# Mutating an antibody Fv against a thioredoxin family protein

The antibody covers an acidic loop and helix, with exposed proline and leucine side chains, on a thioredoxin family protein from Pseudomonadota. All structures and binding effects here are model predictions, and experiments could show otherwise.

Target sequence: MPTNPLQLTVYLRRYCHLCHDLLAKLQPYQQQFGLQISEIDIDTDPLLEERYGTLIPVLTDANGEEICHYFLDEAVFTAYLAKIR

Starting design: VH: EVQLLESGGGLVQPGGSLRLSCAASGFDIRTVRMSWVRQAPGKGLEWVSSIRGRSGTTYYADSVKGRFTISRDNSKNTLYLQMNSLRAEDTAVYYCARLTPGEDENGQPSDVWGQGTTVTVSS VL: QAVLTQPASLSASPGASASLTCTLRSGFSVSGYFIYWYQQKPGSPPQYLLRYYSDFNKQQGSGVPSRFSGSKDASANAGILLISGLQSEDEADYYCMIWHKTRGVFGGGTKLTVL

Numbering is sequential along each chain. Antibody residues are marked HC (heavy chain) or LC (light chain); unmarked residues are the target's. The baseline is the best design so far.

## 1. HC 52, LC 101

HC R52→Q replaces an arginine that salt-bridges E49 but sits near R13, and LC K101→I removes a positive charge near R14. Computed binding is essentially unaltered, so the baseline stays. The glutamine hydrogen-bonds to E50 and the P46 backbone, while the isoleucine makes little contact. New bonds and reduced repulsion may offset the lost bridge.

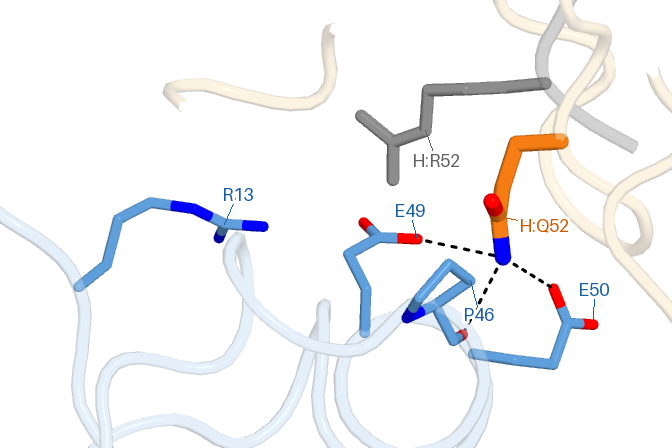
HC R52→Q, with the old side chain gray, the new one orange, and target R13, P46, E49 and E50 blue. Each close-up shows one of several predicted models, with close polar atoms joined by dashes; some don't hold up in repeat predictions, and the text doesn't count them.

## 2. HC 33, LC 102

HC R33→S shortens a residue that rests on P46 and salt-bridges E49, while LC T102→Y enlarges one touching D43. The predicted outcome is a loss of binding, and neither is kept. Tyrosine adds a hydrogen bond to D43, but serine scarcely reaches P46, so the lost arginine contacts may dominate.

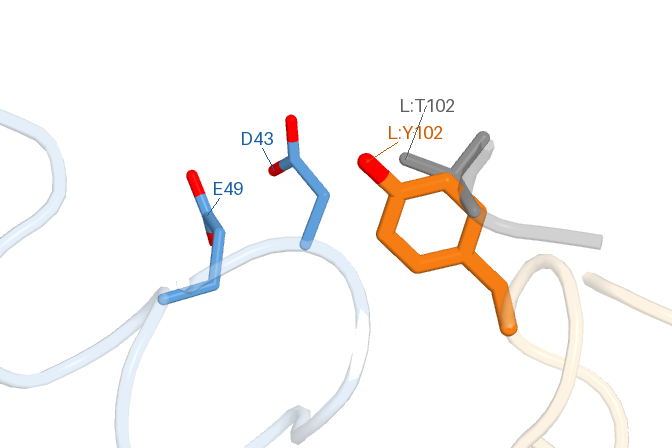
LC T102→Y beside target D43 and E49.

## 3. HC 100, LC 34, 53, 102

HC T100→Y alters a contact with P46 and L47, LC F34→V with D45 and L48, LC Y53→L with E39 and I40, and LC T102→V with D43. The set is predicted to be highly detrimental and is dropped. No reliable binding orientation emerges, leaving the cause unresolved.

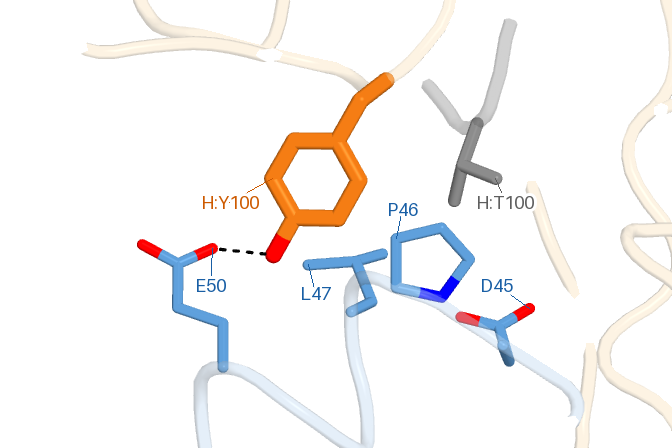
HC T100→Y beside target D45, P46, L47 and E50.

## 4. HC 54, 102, LC 99, 101

HC R54→N replaces a salt-bridge partner of E50, and HC G102→D a residue without steady contact. LC W99→Y changes the ring on T44 and P46, and LC K101→S removes the charge near R14. Computed binding is tighter, and all four enter the baseline.

Tyrosine preserves the packing, while asparagine gives up the bridge. Hydrogen bonds appear from HC Y59 to E49 and between the LC T102 and D43 backbones. These and reduced repulsion may help, but no single mutation can be credited.

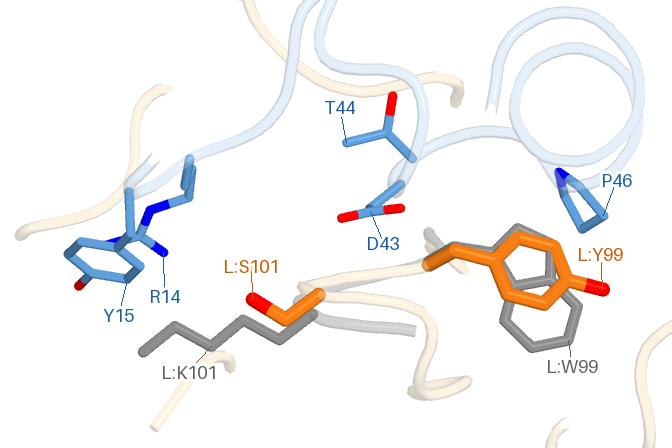
LC W99→Y and LC K101→S near target R14, D43, T44 and P46.

## 5. HC 100, LC 53, 99, 102

HC T100→V changes a contact with P46, LC Y53→I with I40, LC Y99→V with T44 and P46, and LC T102→S with D43. The modelled outcome is a large loss of binding, so the baseline stands. The antibody cannot be placed reliably, perhaps because two aromatic contacts disappear together.

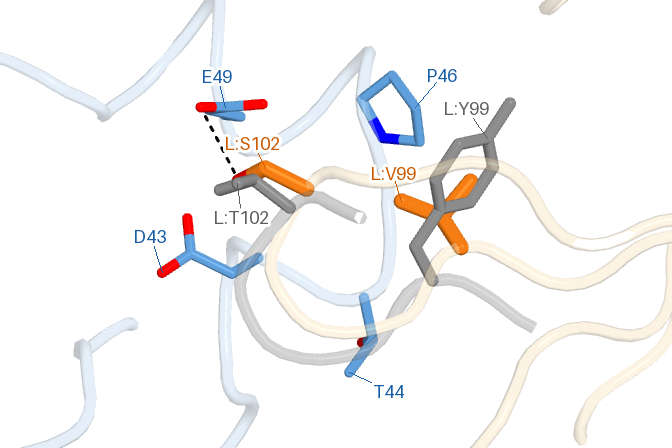
LC Y99→V and LC T102→S near target D43, T44, P46 and E49.

## 6. HC 53, LC 33, 99, 101

HC G53→Y replaces a glycine whose backbone hydrogen-bonds to E50. LC Y33→S removes a ring from T44, LC Y99→V removes one from T44 and P46, and LC S101→H enlarges a residue grazing R14 and D43. Together they are expected to be strongly detrimental and are discarded. The complex is uncertain, though lost aromatic packing could again contribute.

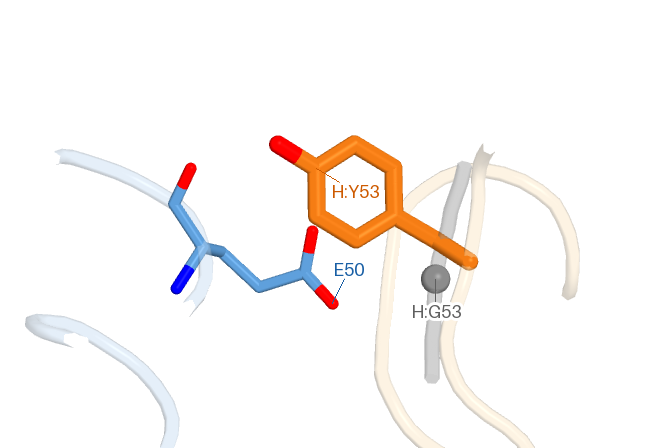
HC G53→Y near target E50, overlaid on the earlier design's pose.

## 7. LC 102

LC T102→L changes a residue that lies against D43 and shares a backbone hydrogen bond with it. Tighter binding is computed, and this mutant becomes the baseline. Leucine keeps both interactions and also reaches P46 and E49. That wider packing probably helps, although contacts elsewhere also rearrange, including a new backbone bond from LC S101 to D43.

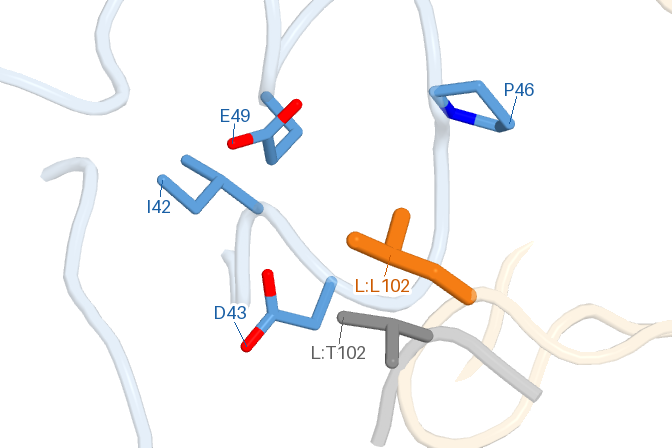
LC T102→L beside target I42, D43, P46 and E49.

## 8. HC 52, LC 34, 36, 102

HC R52→H replaces a salt-bridge partner of E49, LC F34→K the ring on D45 and L48, and LC Y36→Q a hydrogen-bond partner of D45. LC L102→K adds charge against D43, P46 and E49. The predicted outcome is a severe loss of binding, and none is retained. No dependable structure explains it, but adding lysines evidently does not guarantee a fit to this acidic surface.

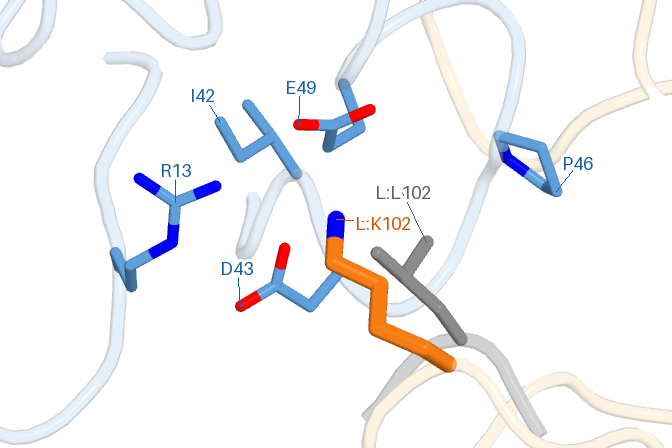
LC L102→K near target R13, D43, P46 and E49, overlaid on the earlier design's pose.

## 9. LC 36

LC Y36→H replaces only the tyrosine that hydrogen-bonds to D45. It is predicted to be very detrimental and is rejected. Histidine loses the bond and merely brushes T44, suggesting that D45 needs the longer reach of the tyrosine hydroxyl.

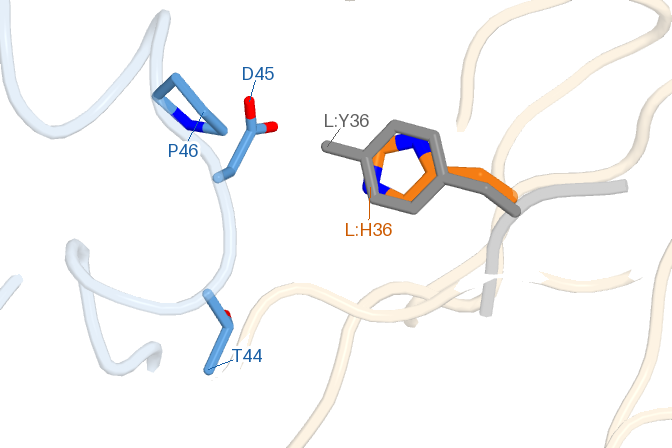
LC Y36→H beside target T44, D45 and P46.

## 10. LC 51, 57

LC R51→Y replaces a framework arginine that salt-bridges D45, and LC N57→Y enlarges a residue touching I40. Computed binding is weaker, so the baseline holds. LC Y57 adds hydrogen bonds to T9 and Y11, but LC Y51 has no steady contact. The new bonds apparently cannot repay the lost charge pair.

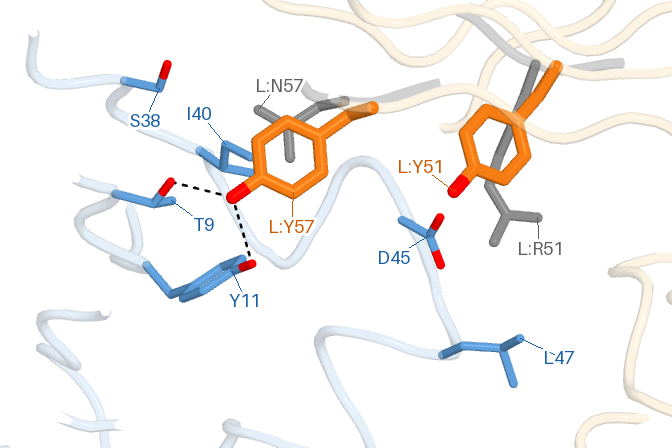
LC N57→Y and LC R51→Y near target T9, Y11, I40 and D45.

## 11. LC 102

LC L102→N puts a polar side chain where leucine meets D43, P46 and E49. The modelled outcome is a loss of binding, and leucine stays. Asparagine gains a hydrogen bond to D43, and HC salt bridges form to E49 and E50. However, this position no longer covers P46 and E49, and that packing seems to matter more.

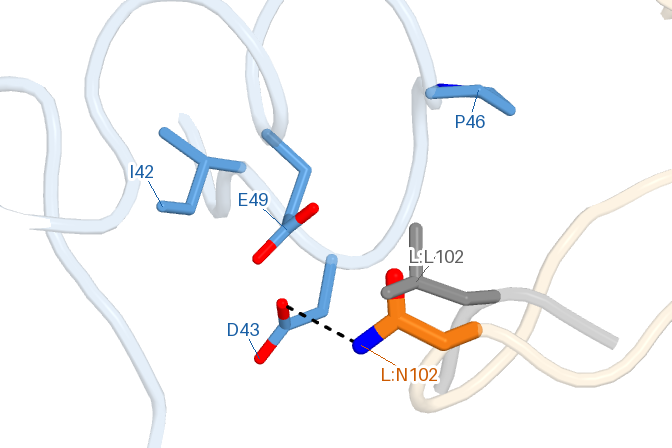
LC L102→N beside target I42, D43, P46 and E49.

## 12. LC 34

LC F34→Q exchanges the ring on D45 and L48 for an amide. It is expected to be highly detrimental and is not kept. Glutamine still touches D45 but loses L48, and the antibody shifts. A hydrophobic ring here probably helps seat the interface.

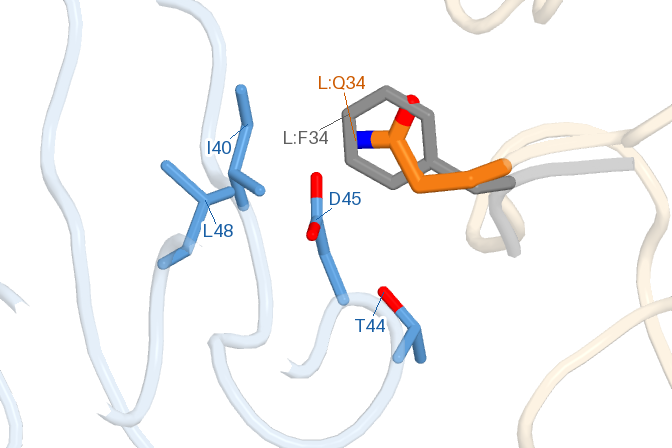
LC F34→Q beside target I40, T44, D45 and L48.

## 13. HC 52, 101, LC 56, 102

HC R52→H replaces the arginine bridging E49, and HC P101→E a proline grazing L47. LC F56→W enlarges the ring on Q7, and LC L102→K replaces the leucine on D43, P46 and E49. Computed binding is far weaker, and the baseline remains. The geometry is too uncertain to assign a cause, though the two mutations shared with mutant 8 are suspects.

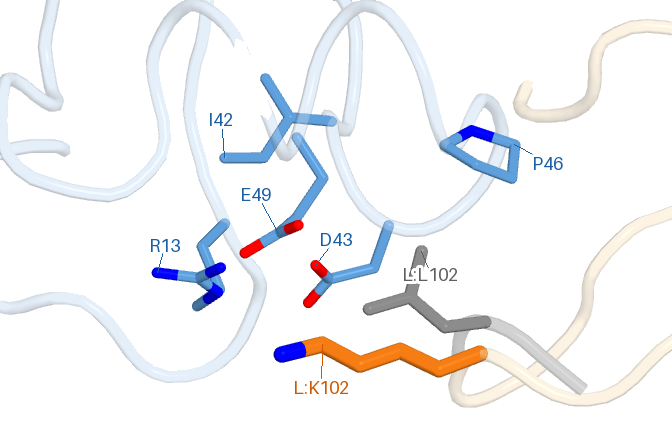
LC L102→K superimposed on the earlier design's pose, with target R13, D43, P46 and E49.

## 14. LC 101

LC S101→N changes a residue whose backbone hydrogen-bonds to that of D43. The predicted outcome is no real change in binding, so serine stays. Asparagine only skims D43, suggesting that this bond contributes little.

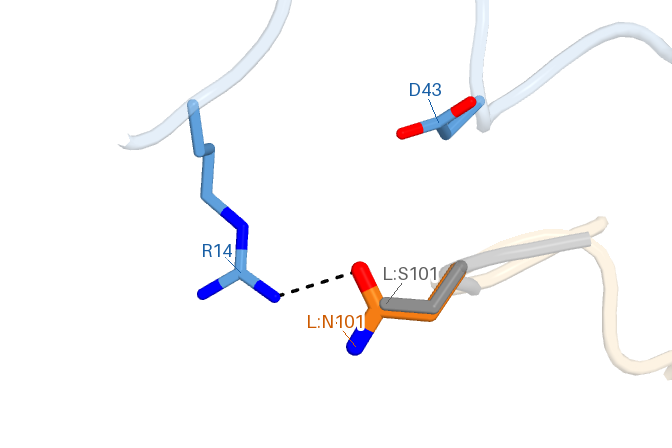
LC S101→N beside target R14 and D43.

## 15. HC 102, LC 34

HC D102→Y replaces an aspartate in marginal contact with L47, and LC F34→Y adds a hydroxyl to the ring on D45 and L48. The pair is predicted to be beneficial and joins the baseline.

HC Y102 lies against L47 and E50 and hydrogen-bonds to E50, while LC Y34 keeps the old contacts and adds T44. Some LC contacts with Q7, E39 and I40 disappear. Fuller central packing and one less negative charge may explain the gain, but neither mutation is tested alone.

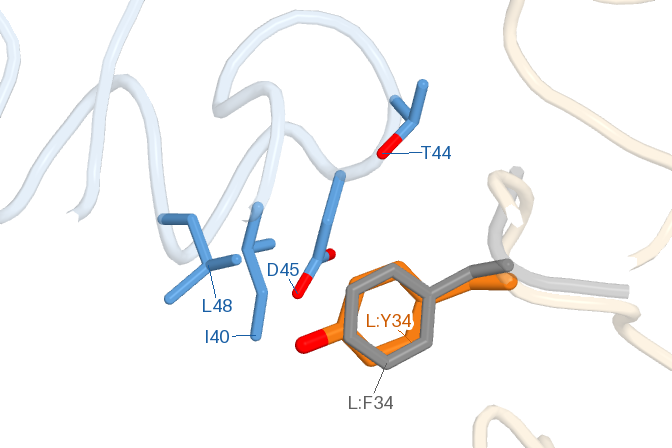
LC F34→Y beside target I40, T44, D45 and L48.

## 16. HC 33, LC 102

HC R33→S shortens a residue resting on P46, and LC L102→R replaces the leucine on D43, P46 and E49. Weaker binding is computed, and both are dropped. The new arginine salt-bridges D43 but approaches the like-charged R13, and both positions lose their packing against P46. Either effect could contribute.

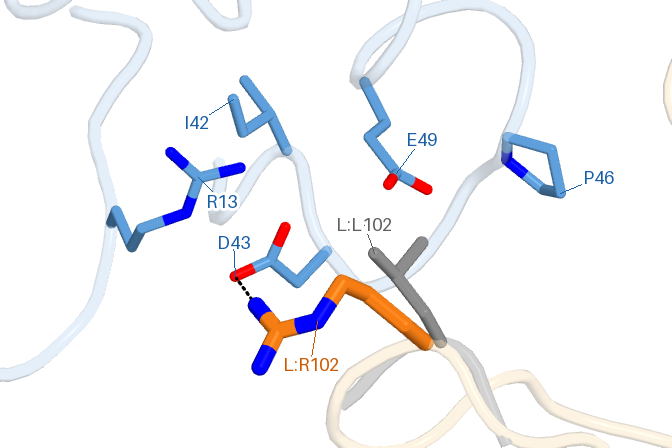
LC L102→R beside target R13, D43, P46 and E49.

## The final design and what the target favors

Mutant 15 is the best overall, with a confidently modelled interface and far better predicted binding than the start. It carries HC R54→N, HC G102→Y, LC F34→Y, LC W99→Y, LC K101→S and LC T102→L.

Final design: VH: EVQLLESGGGLVQPGGSLRLSCAASGFDIRTVRMSWVRQAPGKGLEWVSSIRGNSGTTYYADSVKGRFTISRDNSKNTLYLQMNSLRAEDTAVYYCARLTPYEDENGQPSDVWGQGTTVTVSS VL: QAVLTQPASLSASPGASASLTCTLRSGFSVSGYYIYWYQQKPGSPPQYLLRYYSDFNKQQGSGVPSRFSGSKDASANAGILLISGLQSEDEADYYCMIYHSLRGVFGGGTKLTVL

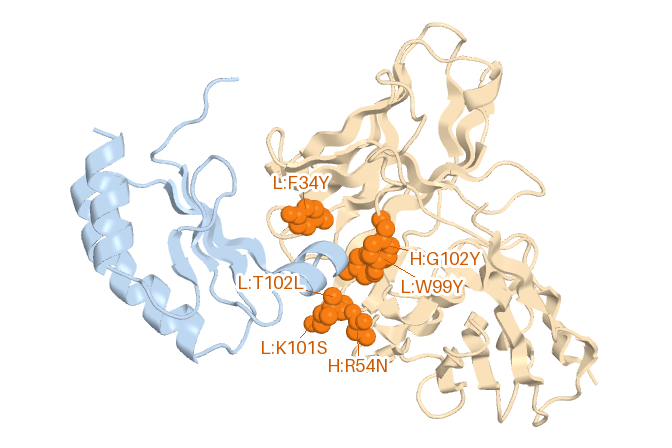
The final complex, with the target pale blue, the antibody pale orange, and side chains that differ from the start as orange spheres.

The predictions favor a few well-placed polar partners surrounded by aromatic and nonpolar packing. Target D45 takes a hydrogen bond from LC Y36 and a salt bridge from LC R51, while E49 pairs with HC R52. An aromatic ring at LC 34 covers L48, and leucine at LC 102 reaches P46 alongside HC R33. Tyrosines at LC 33, LC 99 and HC 102 extend the cover over T44, P46, L47 and E50, although their separate contributions are untested. A small neutral residue suits LC 101, near R14.

The predictions disfavor shortening LC Y36, placing a polar amide at LC 34 or LC 102, and removing several aromatic contacts at once. Extra hydrogen bonds or salt bridges do not appear to compensate for uncovering P46 or depriving D45 of a partner.